Side-chain swaps in a nanobody designed against a Halobacteriovorax PqqD family protein

The target, a PqqD family protein from Halobacteriovorax (possibly a single domain of it), had this sequence: MSTFENIKIKFQEEIVSRKNENGSVILMKMDNSDVFFKVDGIAAEIYKELEKGKPLSEIFTSLTEKFPGKEDQITNDINSLLKKMRDYNLLCA

The starting design, a 114-residue nanobody, had this sequence: QVQLVETGGGLVQPGGSLRLSCTASGFTVILSDMTWYRQAPGKQRELVAVIRFLKKGANYTDSVRGRFTISRDNTKNMVYLQMNSLKPEDTAVYYCNVDNSDSWGQGTQVTVSS

Computed backbone of the complex, before any changes:
């Protein structure tokens, strides 16, 4: 069922996150770059699980258990979040 | 600078096997969408197989499904195309590509002939 690699995503050390009252997360890079963006909804839940060091395939499995019938949406949200983080140079290889 | 080098092509009889390799530099293959294309003489370049950003699974064009397998080696930063049960119709120059970009290597010739 899961199509994701069983890997732990590593973040650059310059990342700072702020968790807002409404459950959203603001991501910033503390290297004087202009990197700043908001993550909300299911994407915020994905980020929080990644921050804990949970392997990607396990995050997918736990979210599909929480939200039955939403597997395509969860797949798309994981892809979108991680591609955005990669494009902003927030991920380690 | 992105560079892609395809190797492993050759002449093989129908029913034979070949394994193509794509050596990648200037980017990380697990953090990219990686695609194999092929181009036969007088034909347009066509998609063969894709392995997507952080995903285990792959997608294939119908004519190769069940015969070809795309894979990657993250420690060597390489992508492979295992080609089994080769047919004359598979004769082409094979190219790897990153993120559907305009960056192309020289390709590697595969010729399937008795």
């Amino acid at each position: 069922m899961s199509t994701f690699e069983n890997i732990k995503i590593k973040f650059q050390e310059e990342i700072v996150s702020r968790k807002n009252e409404n459950g959203s997360v603001i991501l910033m890079k503390m290297d004087n770059s202009d990197v700043f963006f908001k993550v909300d909804g299911i994407a915020a839940e994905i980020y929080k699980e990644l921050e804990k060091g949970k392997p990607l395939s396990e995050i997918f499995t736990s979210l599909t258990e929480k939200f039955p019938g939403k597997e395509d949406q969860i797949t798309n949200d994981i892809n979108s979040l991680l591609k955005k983080m990669r494009d902003y140079n927030l991920l380690c290889a | 600078q992105v560079q892609l080098v395809e190797t492993g092509g050759g002449l093989v009889q129908p029913g034979g096997s070949l394994r193509l390799s794509c050596t990648a530099s200037g980017f990380t293959v697990i953090l990219s969408d990686m695609t194999w294309y092929r181009q036969a003489p007088g034909k347009q370049r066509e998609l063969v197989a894709v392995i997507r950003f952080l995903k285990k699974g792959a997608n294939y064009t119908d004519s190769v499904r069940g015969r070809f397998t795309i894979s990657r080696d993250n420690t060597k930063n390489m992508v492979y195309l295992q080609m089994n049960s080769l047919k004359p119709e598979d004769t082409a120059v094979y190219y790897c590509n990153v993120d559907n970009s305009d960056s192309w290597g020289q390709g590697t010739q595969v010729t399937v002939s008795s």

The site spanned the target's N-terminal loop (Thr3 to Lys10), helical residues including Leu56 and the stretch from Thr75 to Asp87, and the C-terminal tail (Leu91 to Ala93). Initially, the nanobody's CDR1 lay against the tail and Arg86, and its CDR2 ran alongside the N-terminal loop and reached the helices. Residues are numbered sequentially along each chain, without an antibody numbering scheme.

Every structure and binding effect described here was predicted by computer, and none was measured. A script chose the swaps, and each candidate was built from, and compared with, the best design so far, called the baseline.

Asp33→Ser + Asp99→Tyr underperformed badly in silico. The binder's Asp33 in CDR1 and Asp99 in CDR3 had formed salt bridges with the target's Lys83 and Arg86, respectively. The candidate could not be placed reliably on the target. Removing negative charge opposite a basic helix was a plausible cause, as was the bulk of the tyrosine, but the swaps were not separated.

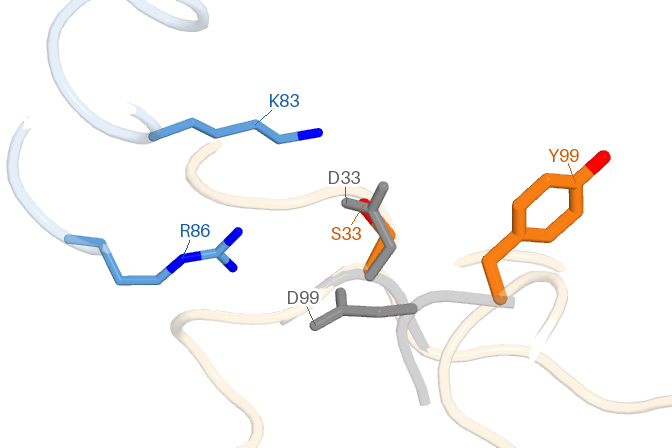
Asp33→Ser + Asp99→Tyr is laid onto the earlier pose near target Lys83 and Arg86, with old side chains gray, new ones orange and target residues blue. Here and below, any dashes link polar atoms that lie close in one sampled model; the text goes by what most predictions agree on, which may be fewer bonds.

Leu31→Tyr + Ser32→Tyr, both in CDR1, was computed to be favorable and became the baseline. Tyr31 kept leucine's backbone hydrogen bond and packing with the target's Arg86, while also reaching Leu91 and hydrogen bonding to the Cys92 backbone. Tyr32 rested against Arg86, which serine had only grazed. Aromatic rings suit arginine's flat, charged end, and the added contacts apparently outweighed the loss of the binder's Asp99 salt bridge and of Leu54's contact with target Ile9.

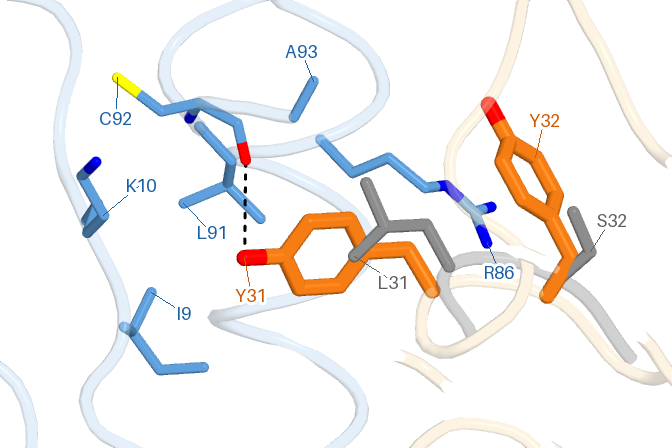
Leu31→Tyr + Ser32→Tyr is shown with target Arg86, Leu91 and Cys92.

Asp99→Phe was computed to be strongly unfavorable, yielding no dependable model of the complex. By then this CDR3 aspartate only brushed the target's Arg86, so its contacts did not explain the result. Tyrosine here had also been part of a poor candidate, suggesting that an aromatic ring at this position might disturb the binder's own loop.

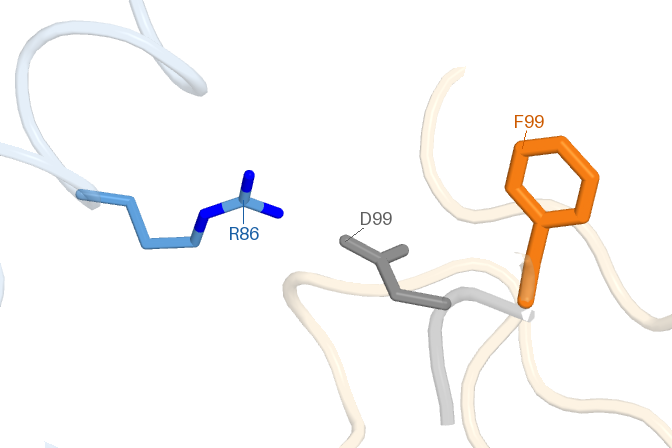
Asp99→Phe is laid onto the earlier pose beside target Arg86.

Phe53→Asn + Lys55→Tyr underperformed by a wide margin in silico. In CDR2, Phe53 had covered the target's Asn79, Leu82 and Lys83, while Lys55 lay against Thr3 and Phe4. The new arrangement was too uncertain to interpret. A small polar asparagine probably covered the helix poorly, although the tyrosine could also have been responsible.

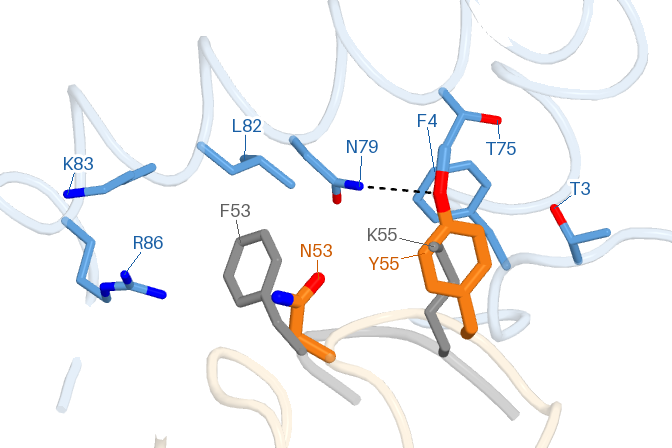
Phe53→Asn + Lys55→Tyr is shown with target Thr3, Phe4, Asn79, Leu82 and Lys83.

Lys55→His + Lys56→Thr outperformed the baseline in silico and replaced it. His55 stayed against the target's Thr3 and Phe4 and added hydrogen bonds to Thr3 and Asn79, linking the N-terminal loop to the helix. Thr56 gave up lysine's packing on Thr3 and Phe4 but still touched Glu5, kept the main-chain pairing with Thr3, and made a further hydrogen bond to that residue's backbone. Compact polar groups seemed to suit this edge better than long, flexible lysines.

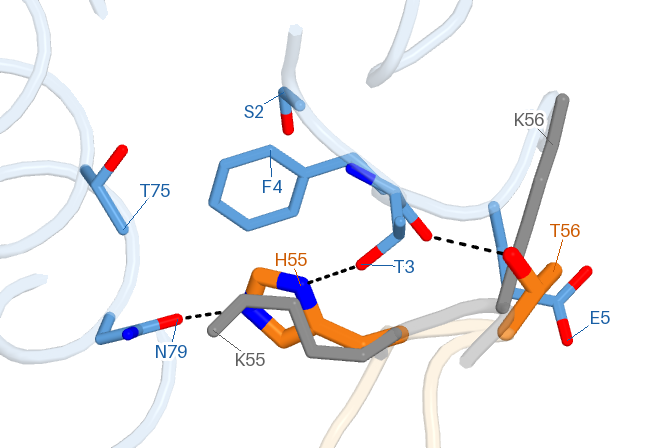
Lys55→His + Lys56→Thr is shown with target Thr3, Phe4, Glu5 and Asn79.

Thr28→Tyr was computed to be favorable and was carried forward. This CDR1 threonine had scarcely reached the target's Ala93, whereas tyrosine lay across both Cys92 and Ala93. The binder's Leu54 also gained contact with target Phe4. The larger ring probably helped by covering small nonpolar residues at the end of the tail.

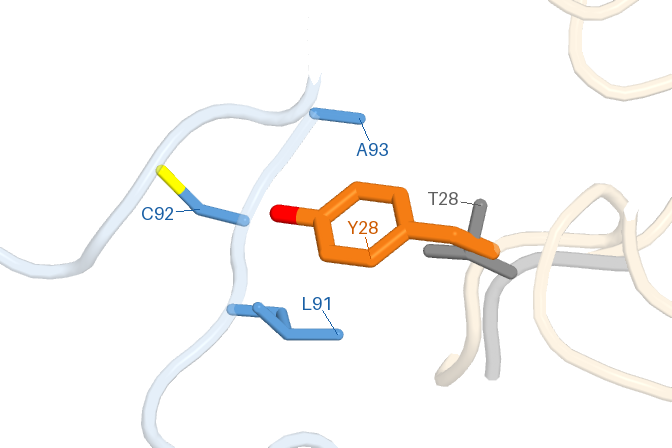
Thr28→Tyr is shown with target Leu91, Cys92 and Ala93.

Tyr31→His + Phe53→His proved strongly unfavorable in the computation, and no trustworthy complex emerged. Tyr31 had engaged the target's Arg86, Leu91 and Cys92, and Phe53 had rested on Asn79, Leu82 and Lys83. Histidine retains a ring but is smaller and more polar, so either swap may have weakened the cover over these surfaces.

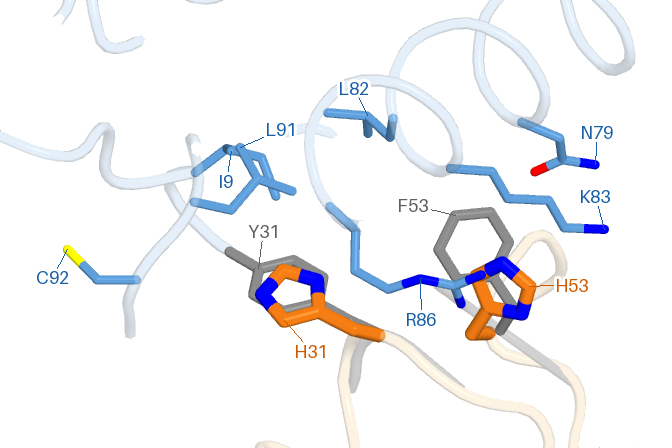
Tyr31→His + Phe53→His is laid onto the earlier pose near target Leu82, Lys83, Arg86 and Leu91.

Tyr32→Phe was computed to be roughly neutral, so the baseline kept tyrosine. Both rings packed against the target's Arg86. Because the swap removed only a hydroxyl, the ring appeared to be the useful part of this side chain.

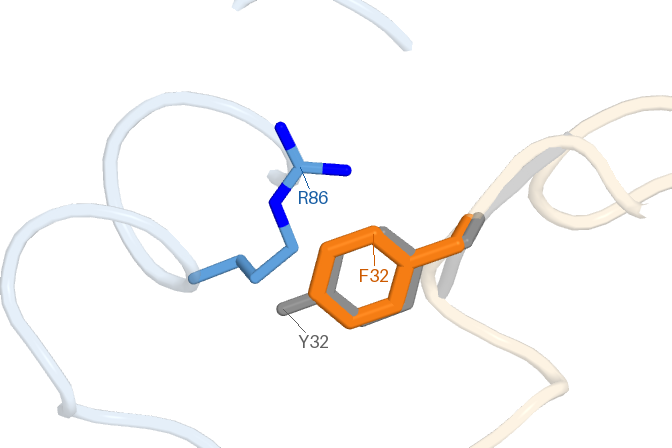
Tyr32→Phe is shown beside target Arg86.

Leu54→Gln underperformed severely in silico. At the heart of the CDR2 contact, leucine had nestled among the target's Phe4, Leu56 and Leu82 while its backbone paired with Glu5. With glutamine, the binder found no convincing placement. The likely reason was that a polar amide would have to shed water to enter this hydrophobic pocket, with little to hydrogen bond to inside.

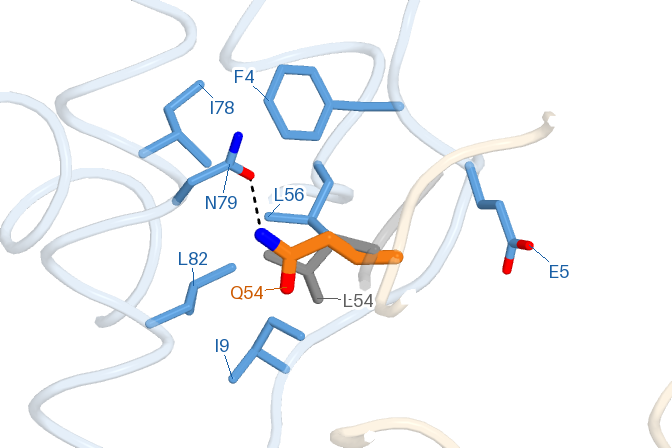
Leu54→Gln is shown with target Phe4, Glu5, Leu56 and Leu82.

Tyr31→Met + His55→Val + Gly57→Ile was computed to be highly unfavorable. Met31 held on to the target's Arg86 and touched Ala93, but lost Leu91 and the hydrogen bond to Cys92. Val55 retained only Phe4, giving up the hydrogen bond to Asn79, and Ile57 leaned on Thr3. Contacts shifted elsewhere too: the binder's Asp33 formed a salt bridge with target Lys83, while Tyr28 left target Cys92. The gains evidently did not cover the losses, though no single swap could be blamed.

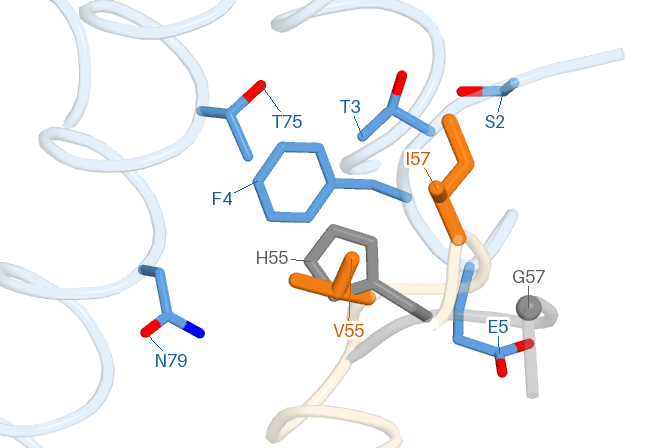
His55→Val + Gly57→Ile is shown with target Thr3, Phe4 and Asn79.

Gly57→Asp outperformed the baseline in silico and was retained. Glycine, at the edge of CDR2, had hardly met the target's Ser2 and Thr3. Aspartate packed against Thr3 and hydrogen bonded to it, and the binder's Arg52 gained a hydrogen bond to the same threonine. A short polar side chain thus seemed to strengthen the network around the target's N-terminus.

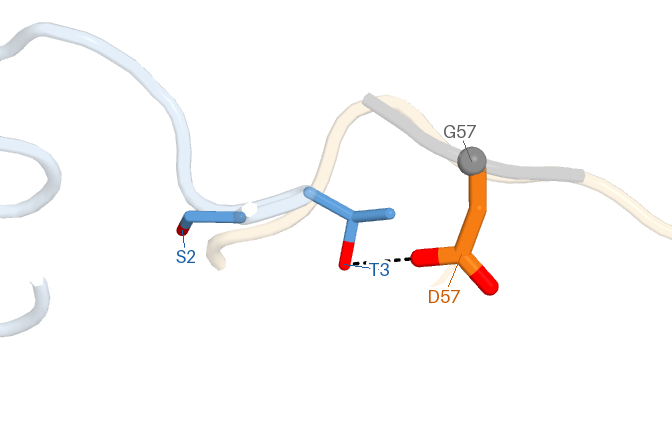
Gly57→Asp is shown with target Ser2 and Thr3.

Ile30→His + Leu54→Lys fell far short in silico, with no credible bound arrangement. Ile30 in CDR1 had packed on the target's Glu5 and Ile7, and Leu54 had filled the pocket formed by Phe4, Leu56 and Leu82. Burying a charge there would be costly, in keeping with the glutamine result, but the histidine's share remained unknown.

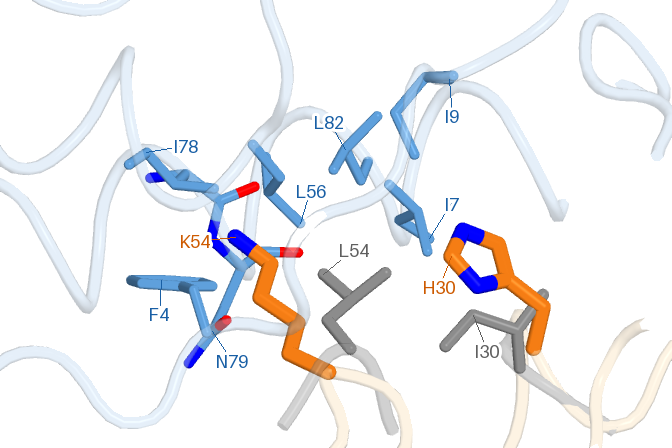
Ile30→His + Leu54→Lys is laid onto the earlier pose near target Phe4, Ile7, Leu56 and Leu82.

Tyr28→Thr + Tyr31→Leu + His55→Leu was computed to be markedly unfavorable. Thr28 touched the target's Ala93 but no longer Cys92, and Leu31 kept only its backbone hydrogen bond to Arg86. Leu55 still packed on Thr3 and Phe4 but could not reproduce histidine's hydrogen bonds, and the binder's Arg52 lost its bond to Thr3. The grip appeared to loosen at both ends of the site.

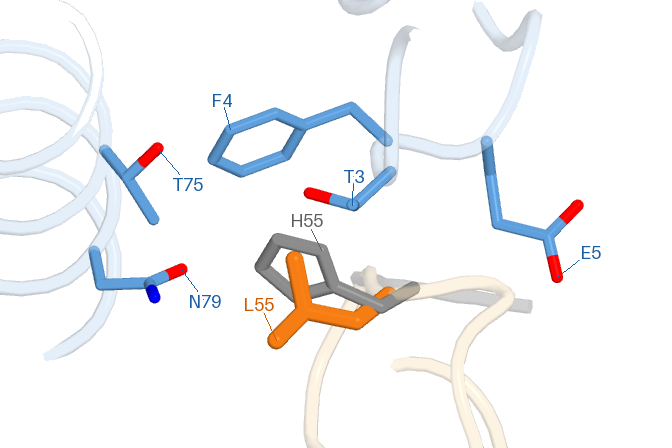
His55→Leu is shown with target Thr3, Phe4 and Asn79.

Tyr31→Ser + Leu54→Phe performed about as well as the baseline in silico and was not adopted. Ser31 preserved the contacts with the target's Arg86 but lost Leu91 and Cys92, and the binder's Ile30 slipped off target Ile7. Phe54 kept the backbone pairing with Glu5 and the packing on Leu56 and Leu82, trading Phe4 for Ile9 and Leu91. The pocket could therefore accommodate a larger hydrophobe, which may have offset the missing tyrosine.

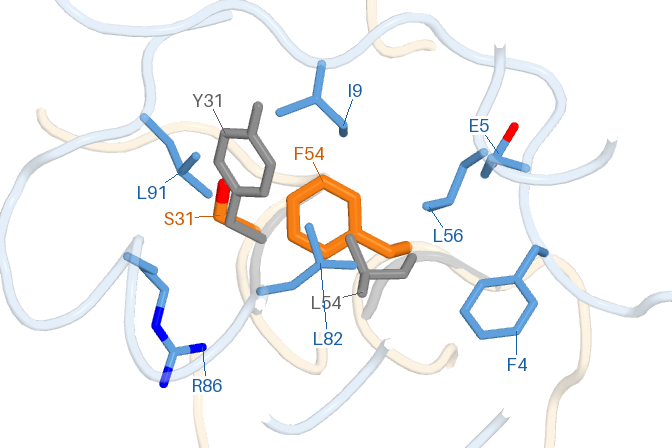
Tyr31→Ser + Leu54→Phe is shown with target Ile9, Leu56, Leu82, Arg86 and Leu91.

Tyr31→Val underperformed in silico. Valine maintained the backbone hydrogen bond to the target's Arg86 and packed on Arg86 and Leu91, but made no hydrogen bond to the Cys92 backbone. This lone swap suggested that tyrosine's reach and hydroxyl added something beyond hydrophobic contact, at least while position 54 held leucine.

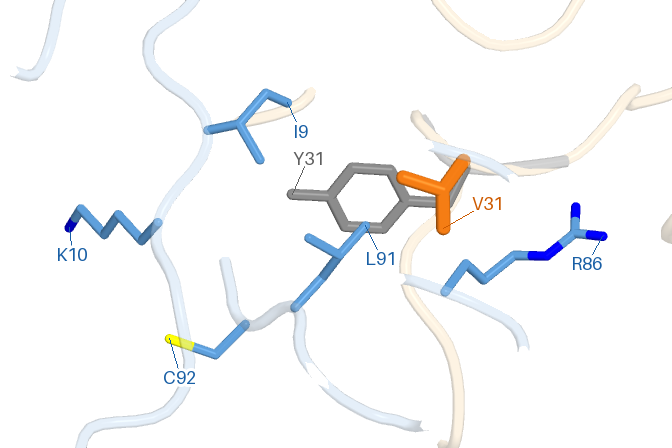
Tyr31→Val is shown with target Arg86, Leu91 and Cys92.

Ile30→Leu + Tyr32→Trp + Phe53→Leu was computed to be favorable and became the baseline. Leu30 still met the target's Glu5 and Ile7, Trp32 took over the packing on Arg86, and Leu53 kept Lys83 while releasing Asn79. Elsewhere, the binder's Tyr31 reached target Ile9, and framework Asn74 reached target Ile7. The swapped residues gained no new partners, so the benefit may have come from a closer overall fit and could not be assigned to any one of them.

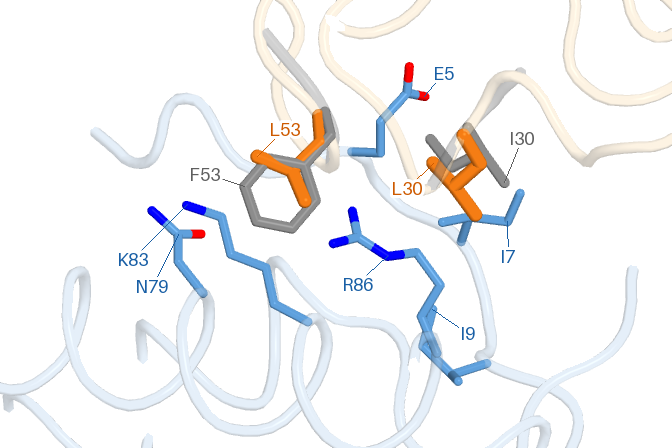
Ile30→Leu + Phe53→Leu is shown with target Glu5, Ile7, Asn79 and Lys83.

Leu30→Ile + His55→Leu + Thr56→Pro underperformed heavily in silico. Ile30 kept the same partners as leucine. Leu55 packed on the target's Phe4 and Thr75 without histidine's hydrogen bonds to Thr3 and Asn79. Pro56, which has no backbone NH to donate, touched Thr3 but lost threonine's hydrogen bonds to it. The binder's Arg52 and Asp57 also let go of Thr3, so the collapse of this polar network was the likeliest explanation.

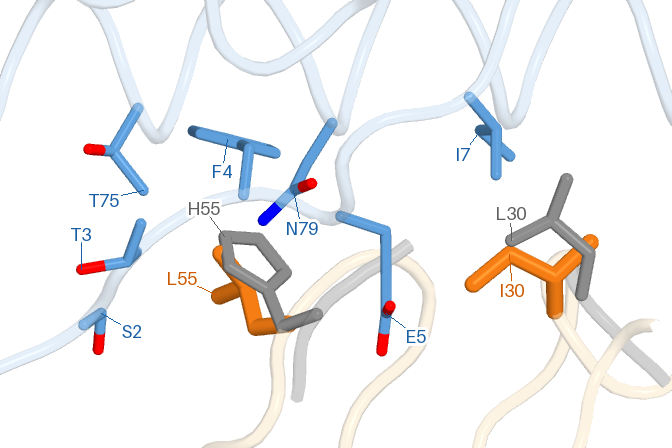
Leu30→Ile + His55→Leu is shown with target Thr3, Phe4, Ile7 and Asn79.

The best design overall was the Ile30→Leu + Tyr32→Trp + Phe53→Leu candidate, which also carried Tyr28, Tyr31, His55, Thr56 and Asp57 from earlier baselines. It far outperformed the starting design in silico, and its interface was predicted with confidence.

Its sequence was: QVQLVETGGGLVQPGGSLRLSCTASGFYVLYWDMTWYRQAPGKQRELVAVIRLLHTDANYTDSVRGRFTISRDNTKNMVYLQMNSLKPEDTAVYYCNVDNSDSWGQGTQVTVSS

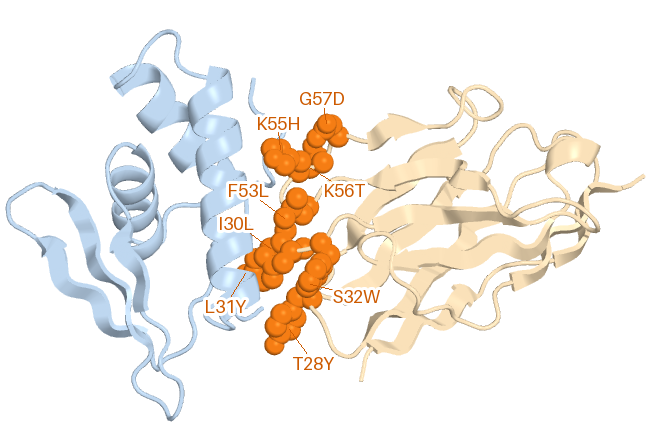
The final complex is shown with the target pale blue, the binder pale orange, and side chains that differ from the start as orange spheres.

The predictions favored a hydrophobic anchor at binder position 54, in the pocket lined by the target's Phe4, Leu56 and Leu82. Leucine served well, and phenylalanine was tolerated alongside another swap. In CDR1, they favored tyrosine at 28 over the target's tail, tyrosine at 31 reaching the Cys92 backbone, and an aromatic ring at 32 against Arg86. Nonpolar side chains at 30 and 53 covered target Ile7 and Lys83. Around target Thr3, the preference was for compact hydrogen-bonding residues, namely His55, Thr56 and Asp57, supported by Arg52, while framework Arg72 and Asn74 engaged target Glu5.

The clearest things to avoid, according to the predictions, were a polar side chain at 54 and an aromatic in place of Asp99. Replacing Tyr31 never improved a candidate. Polar residues at 53, aliphatic ones at 55 and proline at 56 appeared only in poor candidates, although always with other swaps, which made those warnings less certain.